# Side-chain swaps in a minibinder against a small ubiquitin-related modifier

The target is the small ubiquitin-related modifier (SUMO) from Thalictroideae.

Target sequence: MSTVSKRKRGEDSKETSMNHPNHVNLKVKGLDGTEVCYRVKRNLPLGQLLNTYCERQSLEFKTVAFLLNGKRIKERHTPAQLHMEDGDEIDAMLHQGGGGPEV

Starting binder, 93 residues: SLRELIRELERNGKTLAEREIRDENGRPFRVALVELNGRYYALLMDENGDVVAVFEILSPGIMIYKKADEKLVSDSQLDAMYELYLEVARRRQ

The predicted pose of the binder on its target:
Amino acid sequence: MSTVSKRKRGEDSKETSMNHPNHVNLKVKGLDGTEVCYRVKRNLPLGQLLNTYCERQSLEFKTVAFLLNGKRIKERHTPAQLHMEDGDEIDAMLHQGGGGPEV
Amino acid sequence: SLRELIRELERNGKTLAEREIRDENGRPFRVALVELNGRYYALLMDENGDVVAVFEILSPGIMIYKKADEKLVSDSQLDAMYELYLEVARRRQ
Repeated sequence: MSTVSKRKRGEDSKETSMNHPNHVNLKVKGLDGTEVCYRVKRNLPLGQLLNTYCERQSLEFKTVAFLLNGKRIKERHTPAQLHMEDGDEIDAMLHQGGGGPEV
Repeated sequence: SLRELIRELERNGKTLAEREIRDENGRPFRVALVELNGRYYALLMDENGDVVAVFEILSPGIMIYKKADEKLVSDSQLDAMYELYLEVARRRQ
């Protein structure tokens, strides 16, 4: 089994973008089903993108959870660190924590 | 829609800066920064004058992608769009 997953050995010609190795196209899928497609620098902290998204959607940043493949995104991570590729989707979901504390 | 946005940019947009650049094959492109309703858009036009990319610039390093012909958009063209944006920001600062 371990020998079968060798397709990612650095000899792979996989490209994250065709004409823009320093930028990536990301989608943010909103609470109402809307999508916004961003082009961002791969070395830009995602917190800047996520806060920009909230400002333009008139959302309070703390009320929204942002997920990549079901995992929460940390603000300091960059697209490069998360190995994001063109077409990757970030899900913006309403965070229930502020309205319903568990006692 | 994209078509409506391009029409509005052409009709009502204020061109703030333009630059002619060439790709690695020597093909000429025109990059224009256009203001419309308090927002900044970068347009990439090919040698025939066709708009092949439209972005809304939100800040250095963050754009909203509006047009689908991305195979013609390179890092150097994106950097030129940011350069125009920063040039205009310096003048208004």

All structures and binding changes described here come from computation, not from laboratory measurement.

## Round 1: Asp79 to Arg

In the Asp79 to Arg variant, predicted recognition of the target is much poorer. Asp79 lies in the binder's second helix and only grazes target His23, yet with arginine there the complex has no reliable modelled arrangement. So light a contact does not explain the loss, though reversing the charge and lengthening the side chain may both matter. The starting design remains the parent sequence, the one on which the next swap is made.

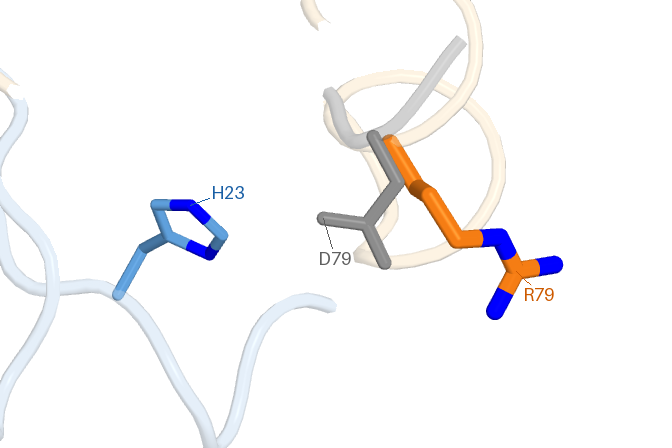
Binder Asp79 to Arg near target His23, with the variant overlaid on the parent's pose, the old side chain gray, the new one orange and the target blue. These views use one predicted model apiece and draw its polar contacts as dashes; the description keeps to bonds found in a majority of the models.

## Round 2: Leu58 to Gly, Ile62 to Thr and Glu70 to Ala

According to the prediction, these swaps make the binder far worse at holding the target, and they are dropped. In the parent sequence, Leu58 in strand 4 rests against target Tyr38, Thr52 and Arg56. Ile62 in strand 5 fits among target Tyr38, Val40, Leu44, Gln48 and Leu49. Glu70, in a loop, hydrogen-bonds to target Asn25 and pairs with target Arg39, though it also lies near the like-charged target Asp86.

The variant has no dependable pose. Losing nonpolar bulk and a salt bridge together is a plausible cause, but the share of each swap is unknown.

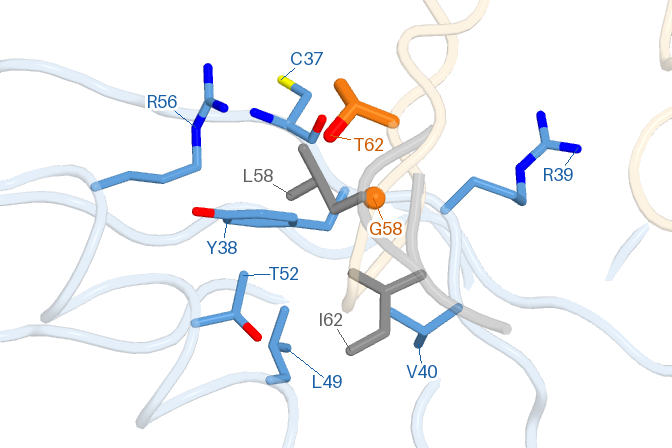
Ile62 to Thr and Leu58 to Gly, overlaid on the parent's pose, with target residues including Tyr38, Val40, Leu49 and Thr52.

## Round 3: Met63 to Val, Ile64 to Trp and Tyr82 to Trp

This combination is likely to be highly detrimental to binding, and the parent sequence stays. Binder Met63 makes a backbone hydrogen bond with target Arg39, joining strand 5 to a target strand. Its neighbor Ile64 lies against target Val36, Tyr38 and Arg56, while Tyr82, in helix 2, leans on target Lys41.

No convincing complex emerges after the swaps. Valine can still make the backbone bond, so crowding by a tryptophan is a reasonable but untested explanation.

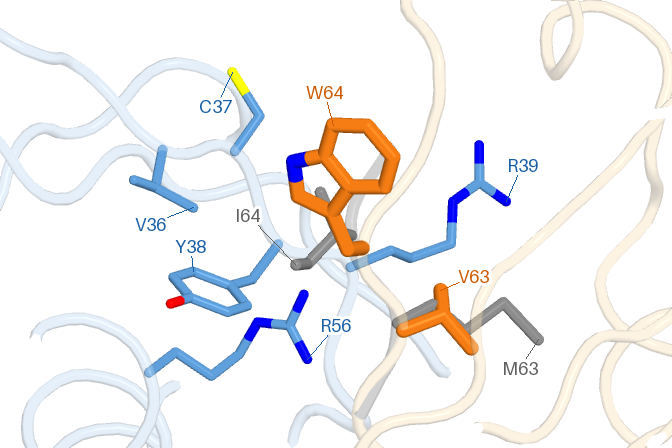
Ile64 to Trp and Met63 to Val beside target Val36 through Arg39 and Arg56.

## Round 4: Arg39 to Tyr, Ile64 to Ala and Leu78 to Gln

Predicted binding deteriorates sharply after these swaps, which are discarded. The binder's Arg39, in strand 3, sits near target Arg56, so tyrosine would remove a possible repulsion. However, alanine gives up most of the side chain that Ile64 sets against target Tyr38, and glutamine puts a polar group where Leu78 in helix 2 meets target His23 and Arg39. The variant finds no clear placement, perhaps because the lost packing outweighs any electrostatic relief.

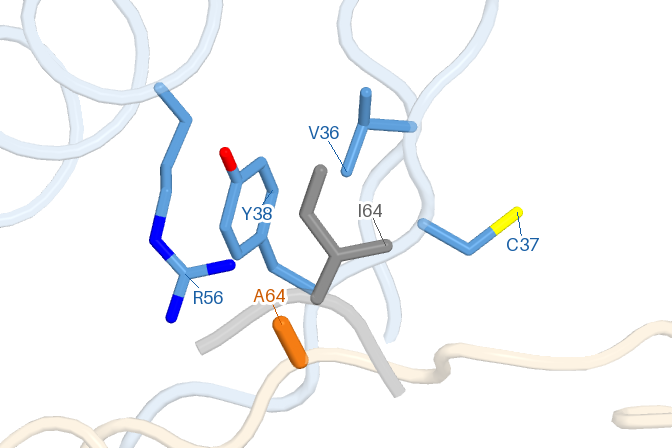
Ile64 to Ala with target Val36, Cys37, Tyr38 and Arg56.

## Round 5: Gly61 to Ala

The Gly61 to Ala variant is expected to associate far less readily than the parent sequence, and it is set aside. Binder Gly61 occupies the loop just before strand 5 and forms a backbone hydrogen bond with target Lys41. Adding only a methyl group leaves the complex without a trustworthy pose. Glycine permits backbone angles and close approaches that other residues resist, and this turn probably needs one or the other.

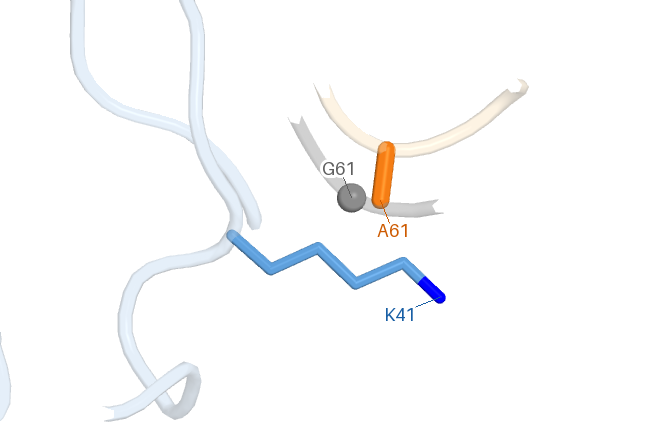
Gly61 to Ala next to target Lys41.

## Round 6: Asp75 to Gly

With Asp75 changed to Gly, predicted recognition is poorer, so the aspartate stays. From the start of binder helix 2, Asp75 lies against target His20, Pro21 and Asn22, hydrogen-bonds to Asn22 and His23, and makes a backbone bond with Asn19. The glycine variant's placement is uncertain. Removing the side chain presumably costs contact with this stretch of the target and may also loosen the helix.

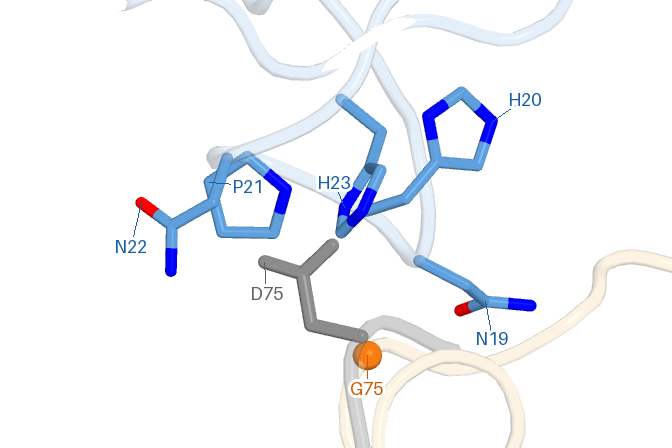
Asp75 to Gly, overlaid on the parent's pose, with target Asn19 through His23.

## Round 7: Ile62 to Leu

According to the prediction, Ile62 to Leu makes the binder better at holding the target, and this variant becomes the parent sequence. Leucine keeps the contacts with target Tyr38, Val40, Gln48 and Leu49 but leaves Leu44. Nearby, binder Ser59 gains a hydrogen bond to target Gln48. Binder Leu58 and Ile64 both draw away from target Arg56, and Ile64 also from target Val36.

The two side chains are the same size, but leucine branches farther from the backbone. The gain therefore seems to reflect a better fit between the target's strand and helix, rather than more extensive packing.

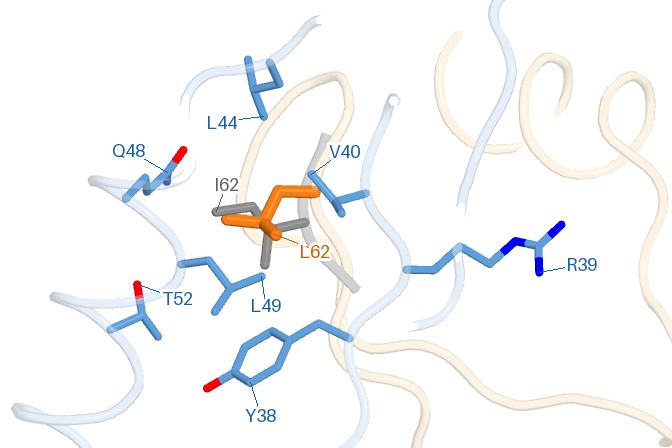
Ile62 to Leu among target residues including Tyr38, Val40, Leu44, Gln48 and Leu49.

## Round 8: Ile64 to Tyr

Ile64 to Tyr is likely to be very harmful to binding relative to the new parent sequence, which is retained. Isoleucine here packs against target Tyr38, whereas the tyrosine variant yields no credible complex. This swap isolates the position and agrees with the mixed variants carrying tryptophan or alanine. The site appears to suit a medium-sized, branched side chain.

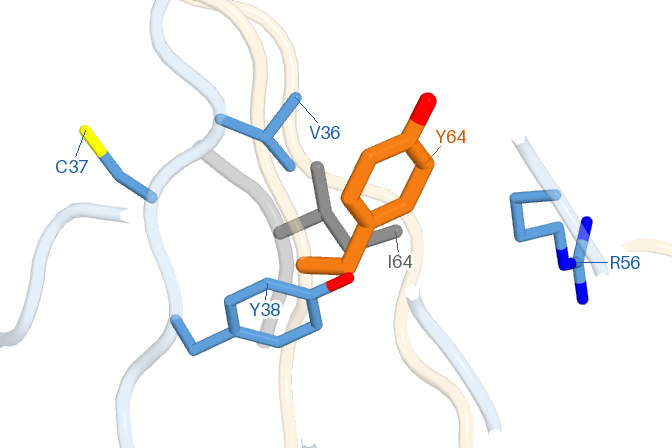
Ile64 to Tyr facing target Val36, Cys37, Tyr38 and Arg56.

## Round 9: Gly61 to Ala

Made this time alongside Leu62, Gly61 to Ala causes a steep fall in predicted binding and is not kept. The parent sequence still bonds through the Gly61 backbone to target Lys41, and the alanine variant again lacks a reliable pose. The preference for glycine seems to belong to the turn itself, whether isoleucine or leucine follows it.

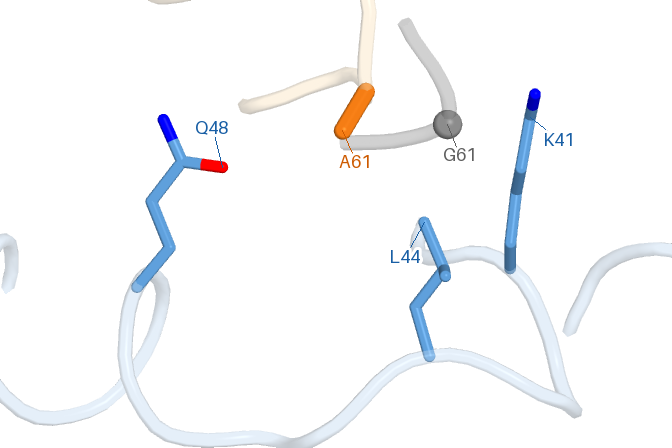
Gly61 to Ala with target Lys41, Leu44 and Gln48.

## Round 10: Tyr65 to Pro

The Tyr65 to Pro variant is predicted to associate more readily than the parent sequence and takes its place. Tyr65, in binder strand 5, touches target Cys37 and makes a backbone hydrogen bond with it. Proline loses that bond but packs against both Cys37 and Tyr38 of the target.

Proline has no amide hydrogen to donate and often disrupts strands. Here, at the end of the paired segment, its snug ring and restricted backbone may more than repay that cost.

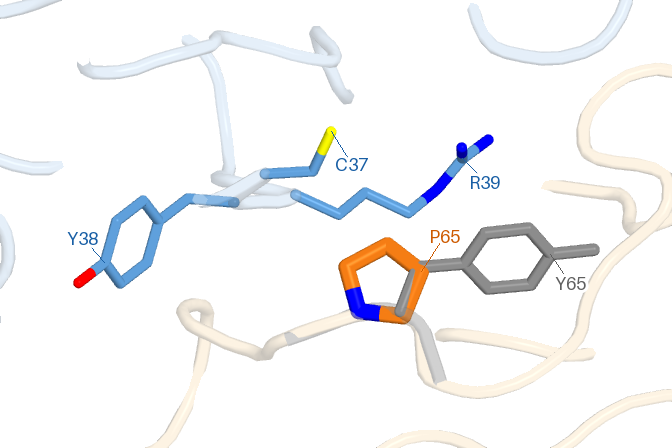
Tyr65 to Pro beside target Cys37, Tyr38 and Arg39, with the old binder overlaid on the new pose.

## Round 11: Thr15 to Val

In the Thr15 to Val variant, predicted recognition is intact. Position 15 lies in binder strand 1, and neither residue makes lasting contact with the target. Exchanging a hydroxyl for a methyl away from the interface offers no evident advantage, and the parent sequence keeps threonine.

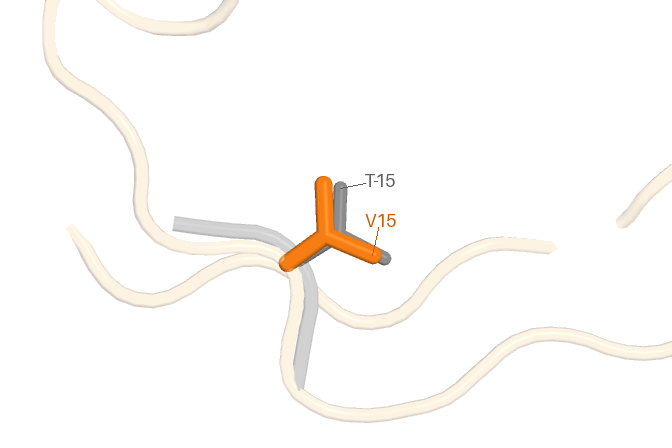
Thr15 to Val, with no target residue near enough to show.

## Round 12: Asp75 to Tyr

According to the prediction, Asp75 to Tyr makes the binder no better or worse at holding the target, and it is not adopted. Aspartate's hydrogen bonds to target Asn22 and His23 give way to bonds with the backbone of target Asn19 and His20, and the ring lies along Asn19 through Pro21. The pose shifts: binder Asp79 bonds to target His20, binder Arg39 meets target Arg56, and binder Leu58 leaves target Tyr38.

These gains and losses apparently balance. Taken with the glycine result, this suggests that position 75 needs a side chain that can engage the target loop, but not necessarily a charge.

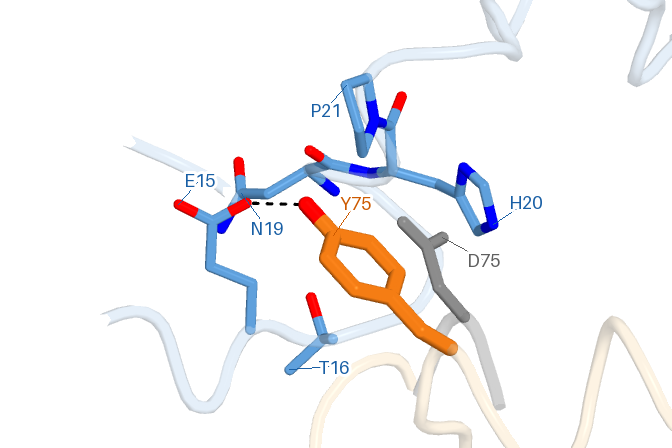
Asp75 to Tyr with target Glu15, Thr16 and Asn19 through Pro21, the old binder overlaid on the new pose.

## Round 13: Leu72 to Asn, Val73 to Ser and Tyr82 to Ser

These swaps are likely to benefit binding, and all three pass into the parent sequence. Binder loop position 72 has no persistent target contact as either residue. Val73 only brushes target His20 and Arg39, whereas Ser73 brings a backbone hydrogen bond to that arginine. Ser82 gives up the tyrosine's packing against target His23 and Lys41. Elsewhere, binder Arg39 settles against target Arg56, and Leu62 loses contact with target Tyr38.

A more polar loop may adopt a shape that allows the new bond, although no single swap can be credited.

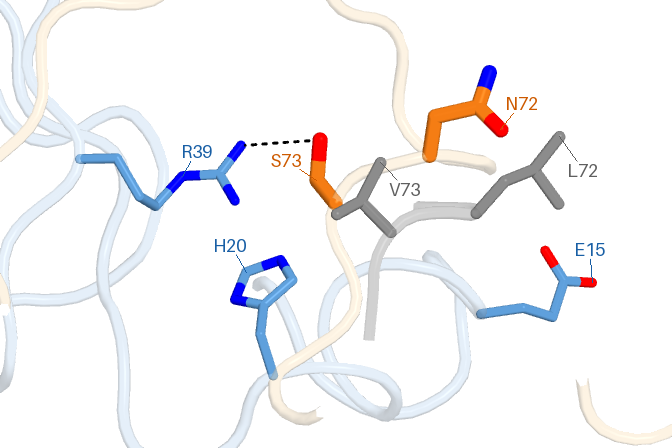
Val73 to Ser and Leu72 to Asn near target Glu15, His20 and Arg39.

## Round 14: Arg3 to Glu, Ser73 to Val and Met81 to Ala

Modelled binding deteriorates after these swaps, and the parent sequence stands. Binder positions 3 and 81, in helices 1 and 2, do not engage the target before or after. Restoring Val73 reduces the backbone bond with target Arg39 to a glancing touch. Leu62 regains target Tyr38, while binder Arg39 parts from target Arg56.

This partial reversal of the previous round supports a role for Ser73, but the other swaps could also act through the binder's fold.

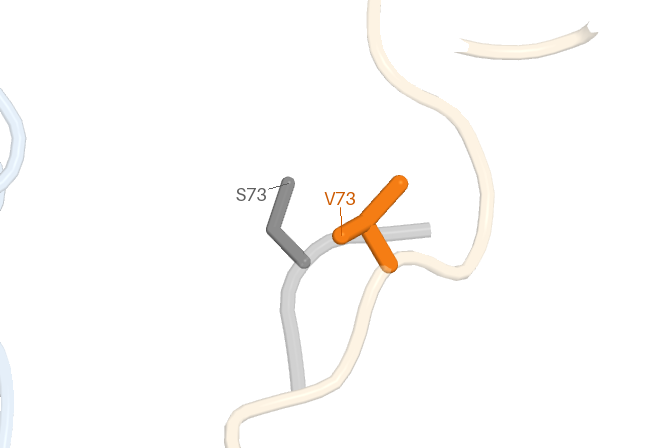
Ser73 to Val, with the old binder overlaid on the new pose and no target residue close enough to draw.

## Round 15: Arg39 to Ile, Leu58 to Gly and Glu70 to Asn

This variant is expected to associate much less readily than the parent sequence and is dropped. Before the swaps, binder Arg39 lies against target Arg56 despite their like charges. Leu58 packs against target Tyr38 and Thr52 and bonds through its backbone to target Gln48, while Glu70 no longer has a steady partner.

The variant cannot be placed with confidence. Lost leucine packing is a likely contributor, as in round 2, though both rounds also change other positions, including Glu70.

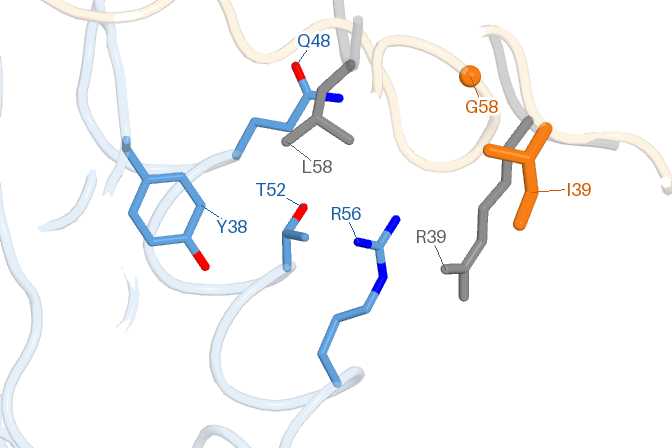
Leu58 to Gly and Arg39 to Ile, overlaid on the parent's pose, with target Tyr38, Gln48, Thr52 and Arg56.

## Round 16: Ile21 to Ser

With Ile21 changed to Ser, predicted recognition is about the same, and isoleucine stays. Neither side chain reaches the target from binder strand 1. The packing of binder Arg39 against target Arg56 disappears without apparent cost, suggesting that it contributes little.

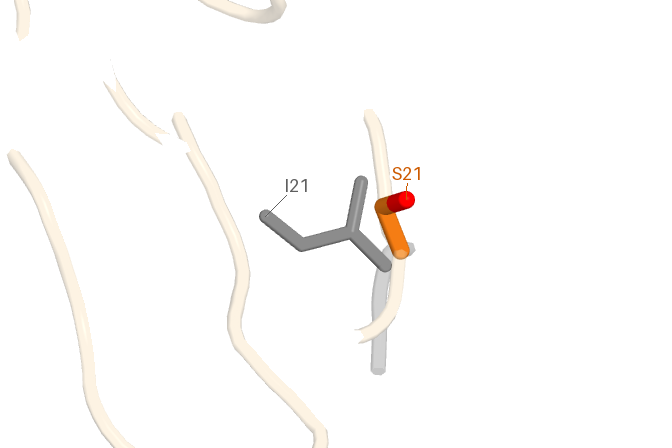
Ile21 to Ser, with no target residue within drawing range.

## Round 17: Phe55 to Tyr

According to the prediction, Phe55 to Tyr leaves the binder's hold on the target essentially unchanged, so the swap is not carried forward. In binder strand 4, phenylalanine only skims target Arg39, while tyrosine packs against it. Binder Arg39 again leaves target Arg56. The added hydroxyl seems to be tolerated, but closer contact alone brings no gain.

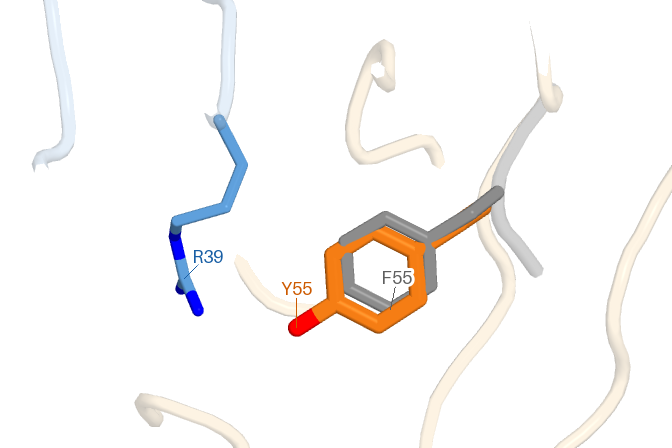
Phe55 to Tyr beside target Arg39.

## What the target wants from a binder

The best design comes from round 13 and carries Ile62 to Leu, Tyr65 to Pro, Leu72 to Asn, Val73 to Ser and Tyr82 to Ser. It is predicted to bind far better than the starting design, with a confidently modelled interface.

Final sequence: SLRELIRELERNGKTLAEREIRDENGRPFRVALVELNGRYYALLMDENGDVVAVFEILSPGLMIPKKADEKNSSDSQLDAMSELYLEVARRRQ

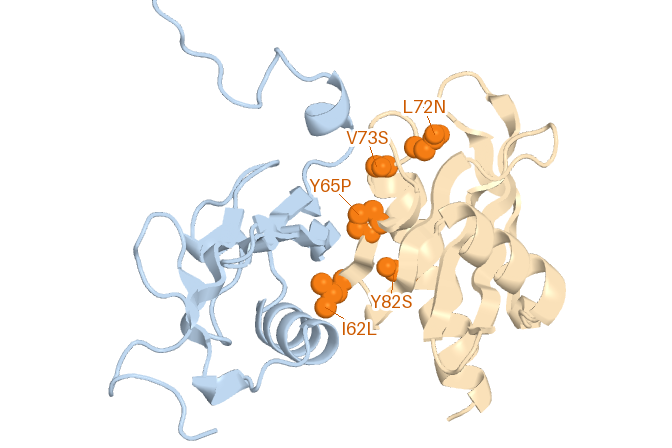
The whole final complex, with the target pale blue, the binder pale orange and side chains that differ from the start as orange spheres.

The predictions favor a binder that pairs with the target strand running from Cys37 to Lys41. Binder Gly61 and Met63 supply the backbone bonds, and proline suits position 65 at the segment's end. Beside this pairing, medium-sized aliphatic side chains are preferred: Leu62 against target Val40, Gln48 and Leu49, Ile64 against Tyr38, and probably Leu58 against Tyr38 and Thr52.

Polar contacts surround this core. Binder Glu56 forms a salt bridge with target Arg56, and binder Asp79 now forms one with target Lys41, which may help explain why arginine fares badly at 79. Binder Ser59 bonds to target Gln48, and the Ser73 backbone to target Arg39, on which binder Leu78 also rests. At position 75, either aspartate or tyrosine can engage the target loop around Pro21.

The predictions argue against even a small side chain at 61, an aromatic ring at 64, arginine at 79 and glycine at 75. With less certainty, since these swaps come only in combinations, they also discourage trimming the side chains at 58, 62, 64 or 78 and returning valine to 73.